# Nanobody design against the thioesterase YigI

Target, the medium/long-chain acyl-CoA thioesterase YigI from Nitrogeniibacter: MGFVGAVMTHLAPGECTIELPYREELSQHHGYFHGGVIGMLADNAAGFAGYTLMPDAASVLTVEYKINLLAPAAGERMIAEGSVVRAGRNLVITRAEVFVARGDERIHCATMQQTLMTMHPA

Starting binder, a nanobody (VHH): QVQLQESGGGLVQPGGSLRLSCAASGDLFSMFDIGWYRQAPGHQRELVAVKTSRGTTKYTESVKGRFTISRDNARKMVYLQMNSLKPEDTAVYYCNAELRLFSSGVPFRYDYWGQGTQVTVSS

The predicted pose of the binder on its target:
């Protein structure tokens, strides 16, 4: 189970989607997701996307990421879509795009680029 | 998403054996820690055995030497061979798949569960 009720809805080579229903405990203001929650969901989705392409028994270290908040995160559900930009031998570059859904509407509220290091087994 | 289906439960006499099977569907089975939990009436669900994605095997103390977990990533199967069964092994046995990531200092965990299979050990 995810840290606050998040659900992984898609996992495939180089791809991961994580969804999080709104709860008041996750808010900055009533109806708006906290910025820390946005960052954590993006980090998780991008991290798993990169992990899917690493060798068996490898572990993952997050080196860095940058997040840009694009719009207020008001909605019923947050969706983080993680993907791999490039997988090298040691470094994997990933992205996550974060949306909030409100009925049929989907608002792009954040974008993240992440660098992961593959920690190869001994 | 991983879906899990158990089979192989049943009624056996004390001292008998059963082999439980768990069939998994979905991609990337090799990334998951796969294991067996059990729950007897009036008790909390407890770990029985797990075989991690890194190859480590762990058992709860009460089953060591009697139960053996094995895993076939190519066929997406995990098995629990249960020998020398005792009445206290009576429970519903659940297959579990757990995916973990601890890359940025925050542990992320996702669990998937089967429906369970009944094991009853009685005279």

Residues are numbered sequentially along each chain, without an antibody numbering scheme. All structures and effects on binding described here are computed, not measured.

The binder's CDR1 lies against the target's Leu11, Ala12, Tyr51 and Thr52, and CDR2 reaches target Ala57. CDR3 covers the target's N-terminal segment, the helix face bearing Asn44 and Phe48, and the strand from Val60 to Thr62. Each variant mutates the parent sequence, meaning the best binder up to that point.

## CDR1 and its neighbours

With Met31 changed to Gln, interaction with the target is predicted to be disfavoured. Met31 rests against target Tyr51 and Thr52. Gln keeps the Thr52 contact but trades packing against Tyr51 for a hydrogen bond to its backbone, apparently a poor exchange. The parent stays.

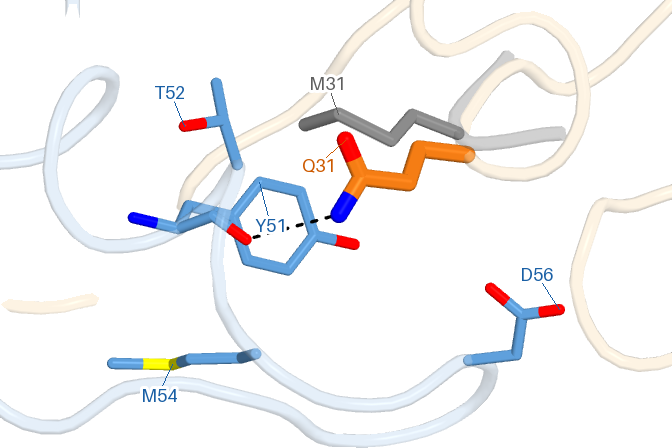
Met31 to Gln, with the old side chain in gray, the new one in orange, and target Tyr51, Thr52, Met54 and Asp56 in blue. The close-ups each come from a single predicted structure, whose polar contacts are dashed; the discussion ignores those that don't recur across predictions.

If Leu28 goes to Val and Arg54 to Trp, affinity will probably decrease. Val reaches the same target residues as Leu, while Trp loses the arginine's hydrogen bond to the target's Ala57 backbone and only grazes that residue. CDR3 also loses hydrogen bonds to target Asp43 and Thr62. The cost cannot be assigned to either mutation, and neither is kept.

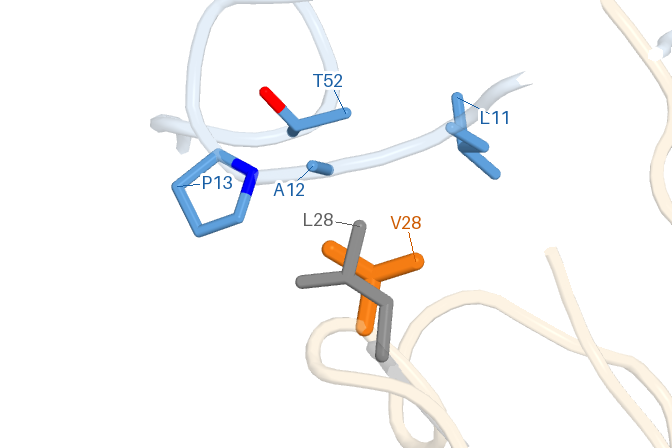
Leu28 to Val, beside target Leu11, Ala12, Pro13 and Thr52.

Applied to this binder, Met31 to Lys is predicted to be beneficial for binding. Lys preserves the packing against target Tyr51 and Thr52, hydrogen-bonds to the backbones of Tyr51 and Met54, and forms a salt bridge with Asp56. Its hydrocarbon stem seems to do the job of Met while its charged tip finds new partners. Although CDR3 loses some contact with target Leu61 and Thr62, Lys31 enters the parent sequence.

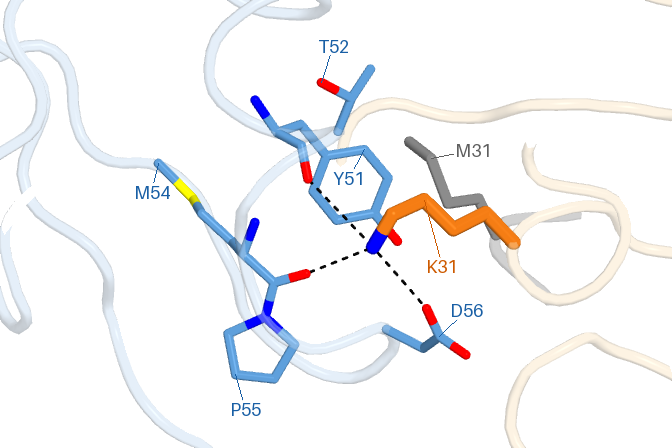
Met31 to Lys, with target Tyr51, Thr52, Met54 and Asp56.

When Leu28 to Trp and Leu101 to Ile are introduced, modelled binding is greatly weakened. Ile101 retains the leucine's contacts with target Gly47, Phe48, Tyr51 and Val60. Trp28 keeps target Leu11 but loses Ala12 and Thr52, and binder Asp27 leaves target Pro13. The indole may be too bulky here, though the altered branching at 101 could also contribute. Both are dropped.

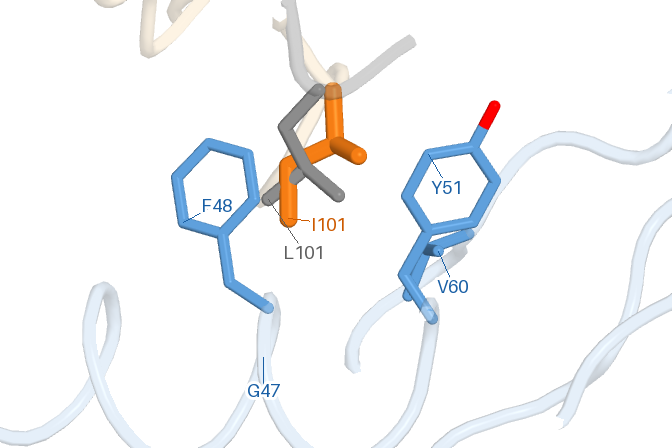
Leu101 to Ile, among target Gly47, Phe48, Tyr51 and Val60.

## CDR3 along the helix and strand

After Ser30 to Asn and Phe108 to Gln, the binder is expected to roughly match the parent sequence in affinity. Asn30 loses the serine's hydrogen bond to target Asp56. Gln108 gives up target Phe3 but meets Phe48 and hydrogen-bonds to Asn44. The changes may offset one another, and the parent stays.

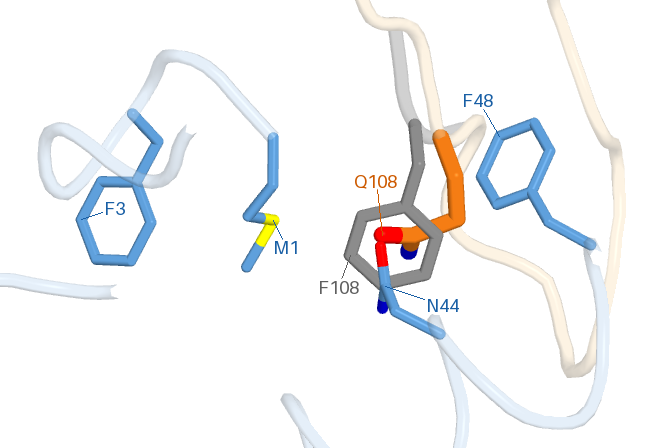
Phe108 to Gln, near target Met1, Phe3, Asn44 and Phe48.

For this binder, combining Phe102 to Arg, Phe108 to Thr and Arg109 to Ser is predicted to help binding. Arg102 keeps the contact with target Ser59 and the backbone hydrogen bond to Val60. Thr108 stays against target Asn44 while leaving Phe3. Ser109 pairs its backbone with target Met1 and Gly2, where Arg only brushed Gly2, and binder Ser104 gains a backbone bond to target Val60. Better main-chain pairing may explain the gain, but no mutation is isolated. All three are carried forward.

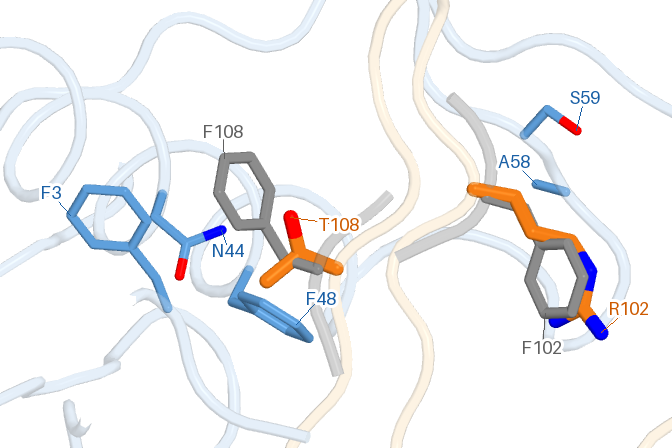
Phe108 to Thr and Phe102 to Arg, with target Phe3, Asn44, Phe48, Ala58 and Ser59.

Under the Arg102 to His mutation, the predicted interaction is essentially unaffected. Like Phe and Arg, His lies against target Ser59 and bonds to Val60 through its backbone. The position appears to depend more on its main chain than on side-chain charge. Arg102 stays.

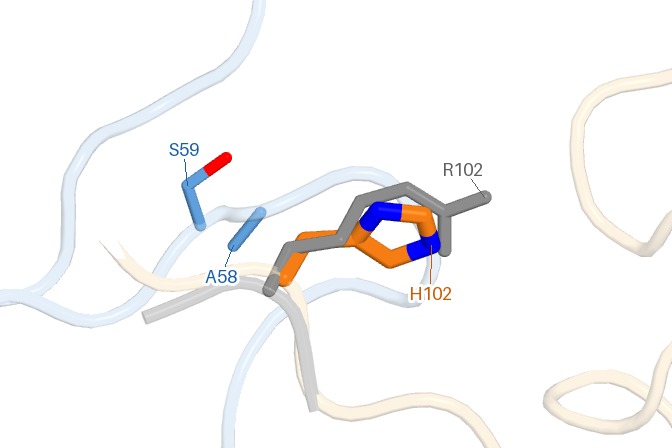
Arg102 to His, next to target Ala58 and Ser59.

## The edges of the site and the Asp56 loop

With Leu28 to Met, Ser103 to Thr and Asp111 to Ser, affinity will probably stay put. Met28 keeps the leucine's partners and adds target Pro13, and Thr103 hydrogen-bonds to the target's Val60 backbone. Ser111 loses the aspartate's bond to the target's Met1 backbone, and binder Tyr110 no longer leans on target Asn44. Gains and losses may cancel, and none of the mutations is kept.

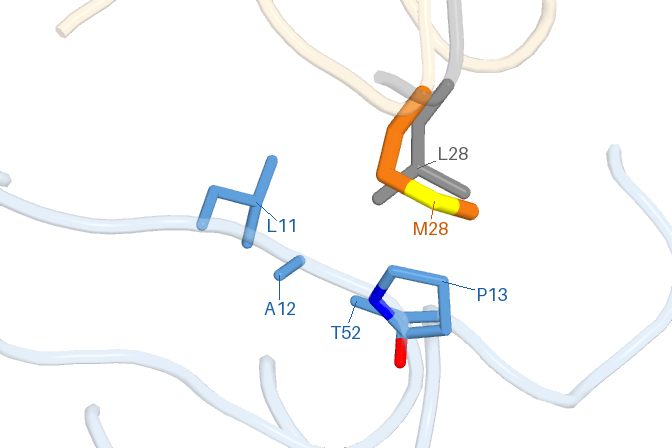
Leu28 to Met, against target Leu11, Ala12, Pro13 and Thr52.

Applied together, Ser30 to Lys and Arg54 to Gly are predicted to be neutral for binding. Lys30 replaces a hydrogen bond to target Asp56 with a salt bridge, while binder Lys31 loses its packing against that residue. Gly54 gives up the hydrogen bond to target Ala57, which binder Arg102 now contacts. Arg54 thus looks replaceable in this combination, but the parent is unchanged.

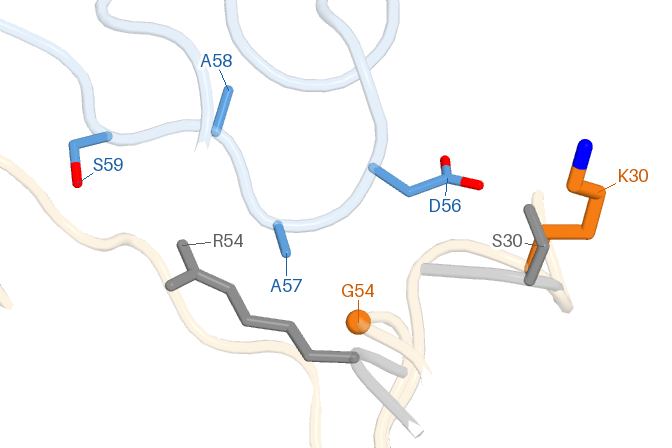
Arg54 to Gly and Ser30 to Lys, along target Asp56, Ala57, Ala58 and Ser59.

When Lys31 to Phe is introduced into the parent sequence, computed binding is sharply weakened. Phe still lies against target Tyr51 and Thr52, but can form neither the salt bridge with Asp56 nor the hydrogen bond to the Met54 backbone. A rigid, nonpolar ring seems a poor match for this polar loop. Lys31 stays.

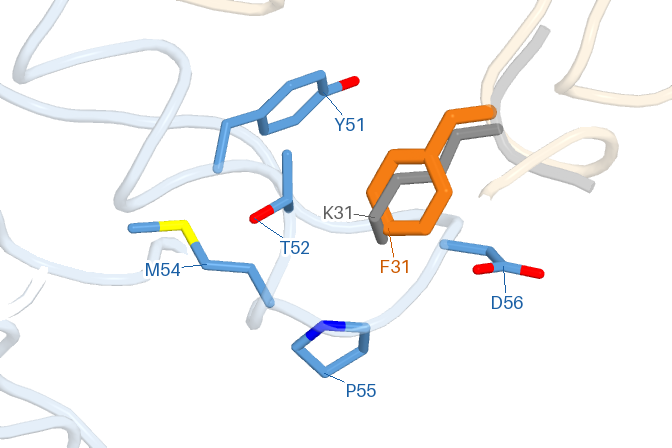
Lys31 to Phe, with target Tyr51, Thr52, Met54 and Asp56.

## CDR3 between the N-terminal segment and the strand

After Leu28 to Trp, Lys31 to Tyr and Tyr110 to Leu, the binder shows a large predicted loss in affinity. The model cannot place it reliably, so the new contacts are unknown. The variant removes both the Lys31 salt bridge and the Tyr110 ring, which in the parent sits among target Gly2, Ala6, Val7, Met8, Ile18 and Phe48 and hydrogen-bonds to Asn44. Any of the mutations could contribute, and all are discarded.

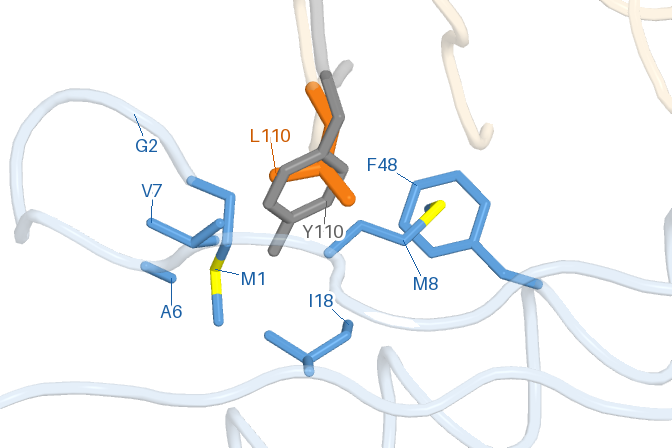
Tyr110 to Leu, with target Ala6, Val7, Met8, Ile18 and Phe48.

For this binder, Leu99 to Ile with Ser104 to Asn is expected to help binding. Ile99 keeps target Met8 and Phe48 and exchanges Leu11 for Tyr51. Asn104 retains the serine's backbone bond to target Val60 and its contact with Leu61, then extends to Thr62 and hydrogen-bonds to its backbone. Binder Ser103 also settles against target Val60. The longer reach along the strand plausibly helps, though the two effects are not separated. Both mutations join the parent sequence.

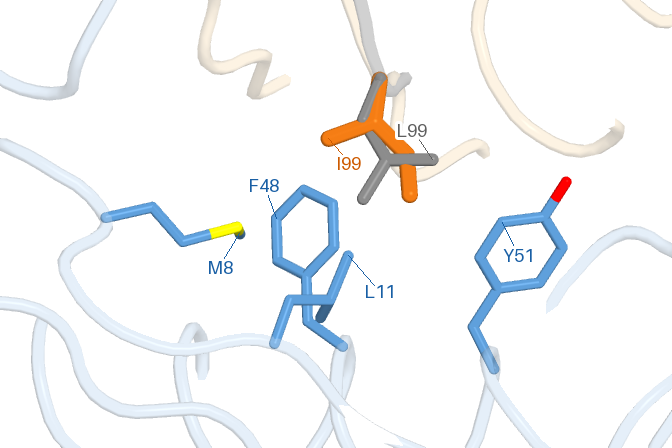
Leu99 to Ile, among target Met8, Leu11, Phe48 and Tyr51.

With Ser109 to Thr and Tyr110 to Trp, interaction with the target is predicted to be strongly disfavoured. Trp keeps most of the tyrosine's partners, including the hydrogen bond to target Asn44, but both new residues shift from target Gly2 to Met1. The larger ring may displace the target's N-terminus, although these contacts hardly explain so large a loss. Neither is kept.

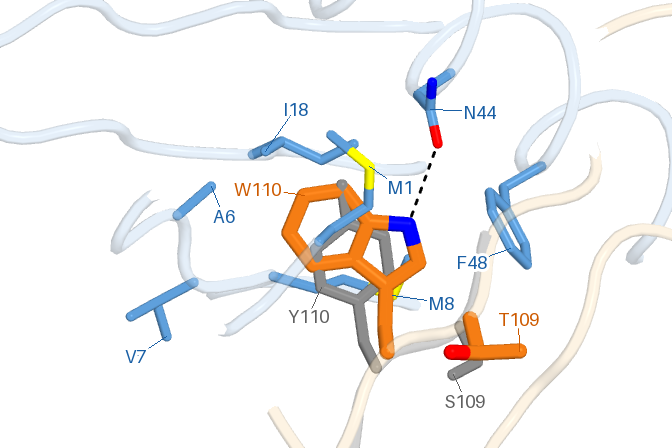
Tyr110 to Trp and Ser109 to Thr, with target Met1, Met8, Ile18, Asn44 and Phe48.

In the event of Ser103 to Thr alone, affinity will probably hold steady. Thr keeps the contact with target Val60 and adds a hydrogen bond to its backbone. A new bond often brings little when it merely replaces one to water, which may be the case here. Ser103 stays.

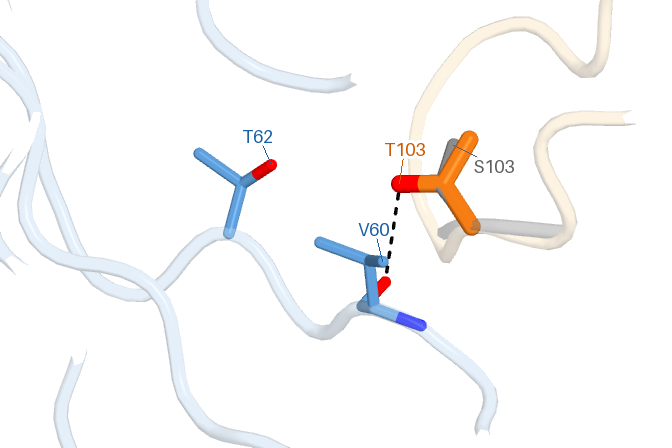
Ser103 to Thr, beside target Val60 and Thr62.

## The CDR1 rim and the base of CDR3

Applied to the current parent, Lys31 to Met is predicted to be detrimental to binding. Met holds target Tyr51 and Thr52 but loses the bonds to Met54 and Asp56, and binder Ser30 also lets go of target Asp56. This reversal supports the inference that the lysine's charged tip supplies its advantage. Lys31 is retained.

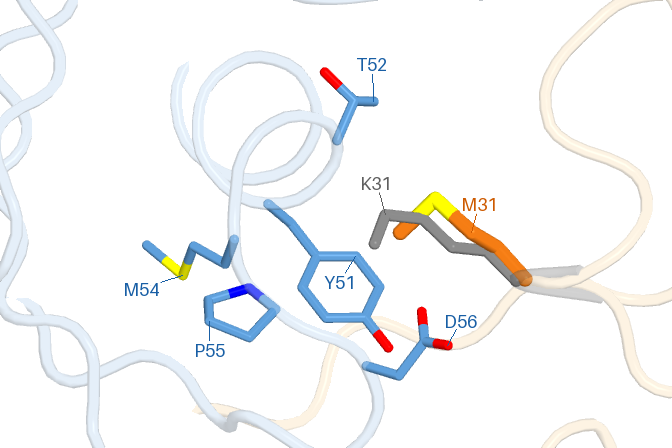
Lys31 to Met, with target Tyr51, Thr52, Met54 and Asp56.

When Ser30 to Ile, Phe32 to Leu and Tyr110 to Phe are introduced, modelled binding is much weakened. Ile30 touches target Asp56 without the serine's hydrogen bond, and Leu32 loses target Leu11. Phe110 keeps the hydrophobic neighbours but, lacking a hydroxyl, loses target Asn44 along with Gly2. Binder Tyr112 also loses its bond to the target's Met8 backbone. The missing polar links may share the blame, and the variant is dropped.

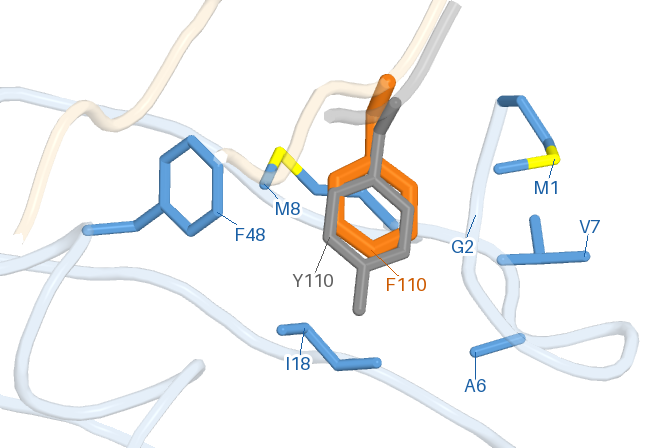
Tyr110 to Phe, with target Gly2, Ala6, Val7, Met8, Ile18 and Phe48.

After Thr108 to Val, Ser109 to Glu and Tyr112 to Ile, the binder is expected to lose affinity relative to the parent sequence. Val108 gains target Phe48 but cannot make the hydrogen bond that Thr forms with Asn44 in this parent. Glu109 moves its backbone bond from target Gly2 to Met1, and Ile112 loses the tyrosine's bond to the target's Met8 backbone. Lost hydrogen bonds are a plausible cause, and none of these mutations is kept.

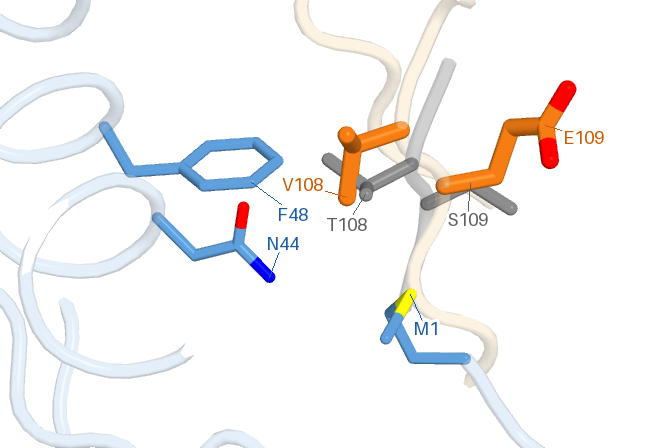
Thr108 to Val and Ser109 to Glu, near target Met1, Asn44 and Phe48.

For this binder, Arg100 to Lys is predicted to be binding-neutral. Both side chains are positive and only skim target Phe48 and Tyr51, so little changes at the interface. Arg100 stays.

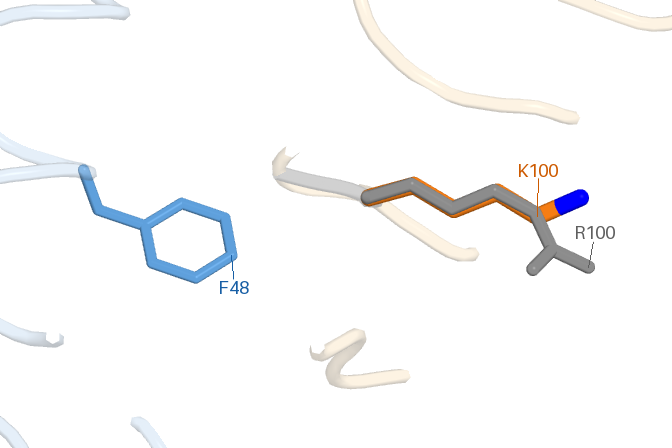
Arg100 to Lys, near target Phe48.

## The resulting binder

The best design carries Met31 to Lys, Leu99 to Ile, Phe102 to Arg, Ser104 to Asn, Phe108 to Thr and Arg109 to Ser. It is predicted to bind far better than the starting binder, and its interface is modelled with confidence.

Final sequence: QVQLQESGGGLVQPGGSLRLSCAASGDLFSKFDIGWYRQAPGHQRELVAVKTSRGTTKYTESVKGRFTISRDNARKMVYLQMNSLKPEDTAVYYCNAEIRLRSNGVPTSYDYWGQGTQVTVSS

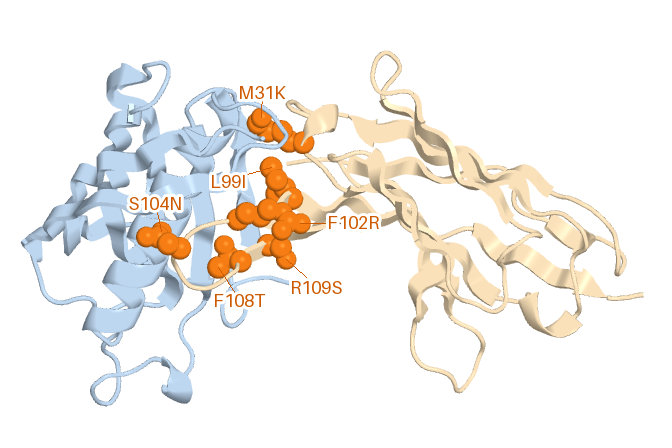
The whole final complex, with the target in pale blue, the binder in pale orange and side chains that differ from the start as orange spheres.

## What the target wants from a binder

The predictions most clearly favour Lys at binder position 31, where a flexible stem can cross target Tyr51 and Thr52 and a positive tip can reach Asp56. Met and Gln do less well, and Phe does much worse.

They also favour keeping Tyr110, with its ring among target Met8, Ile18 and Phe48 and its hydroxyl at Asn44. Every replacement comes with a large predicted loss, though always alongside other mutations. The same caveat applies to avoiding Trp at binder position 28, where Leu or Met appears to fit.

Elsewhere, the favoured binder has aliphatic Ile99 and Leu101 over target Phe48 and Tyr51, and uses the backbones of residues 102 and 104 to pair with target Val60, with Asn104 reaching Thr62. Small, polar Thr108 and Ser109 meet target Asn44 and Gly2. Binder positions 100, 102 and 103 tolerate the substitutions tried. Overall, the predictions favour preserving the polar links around the hydrophobic patch, and disfavour variants that trade them for bulk or nonpolar surface.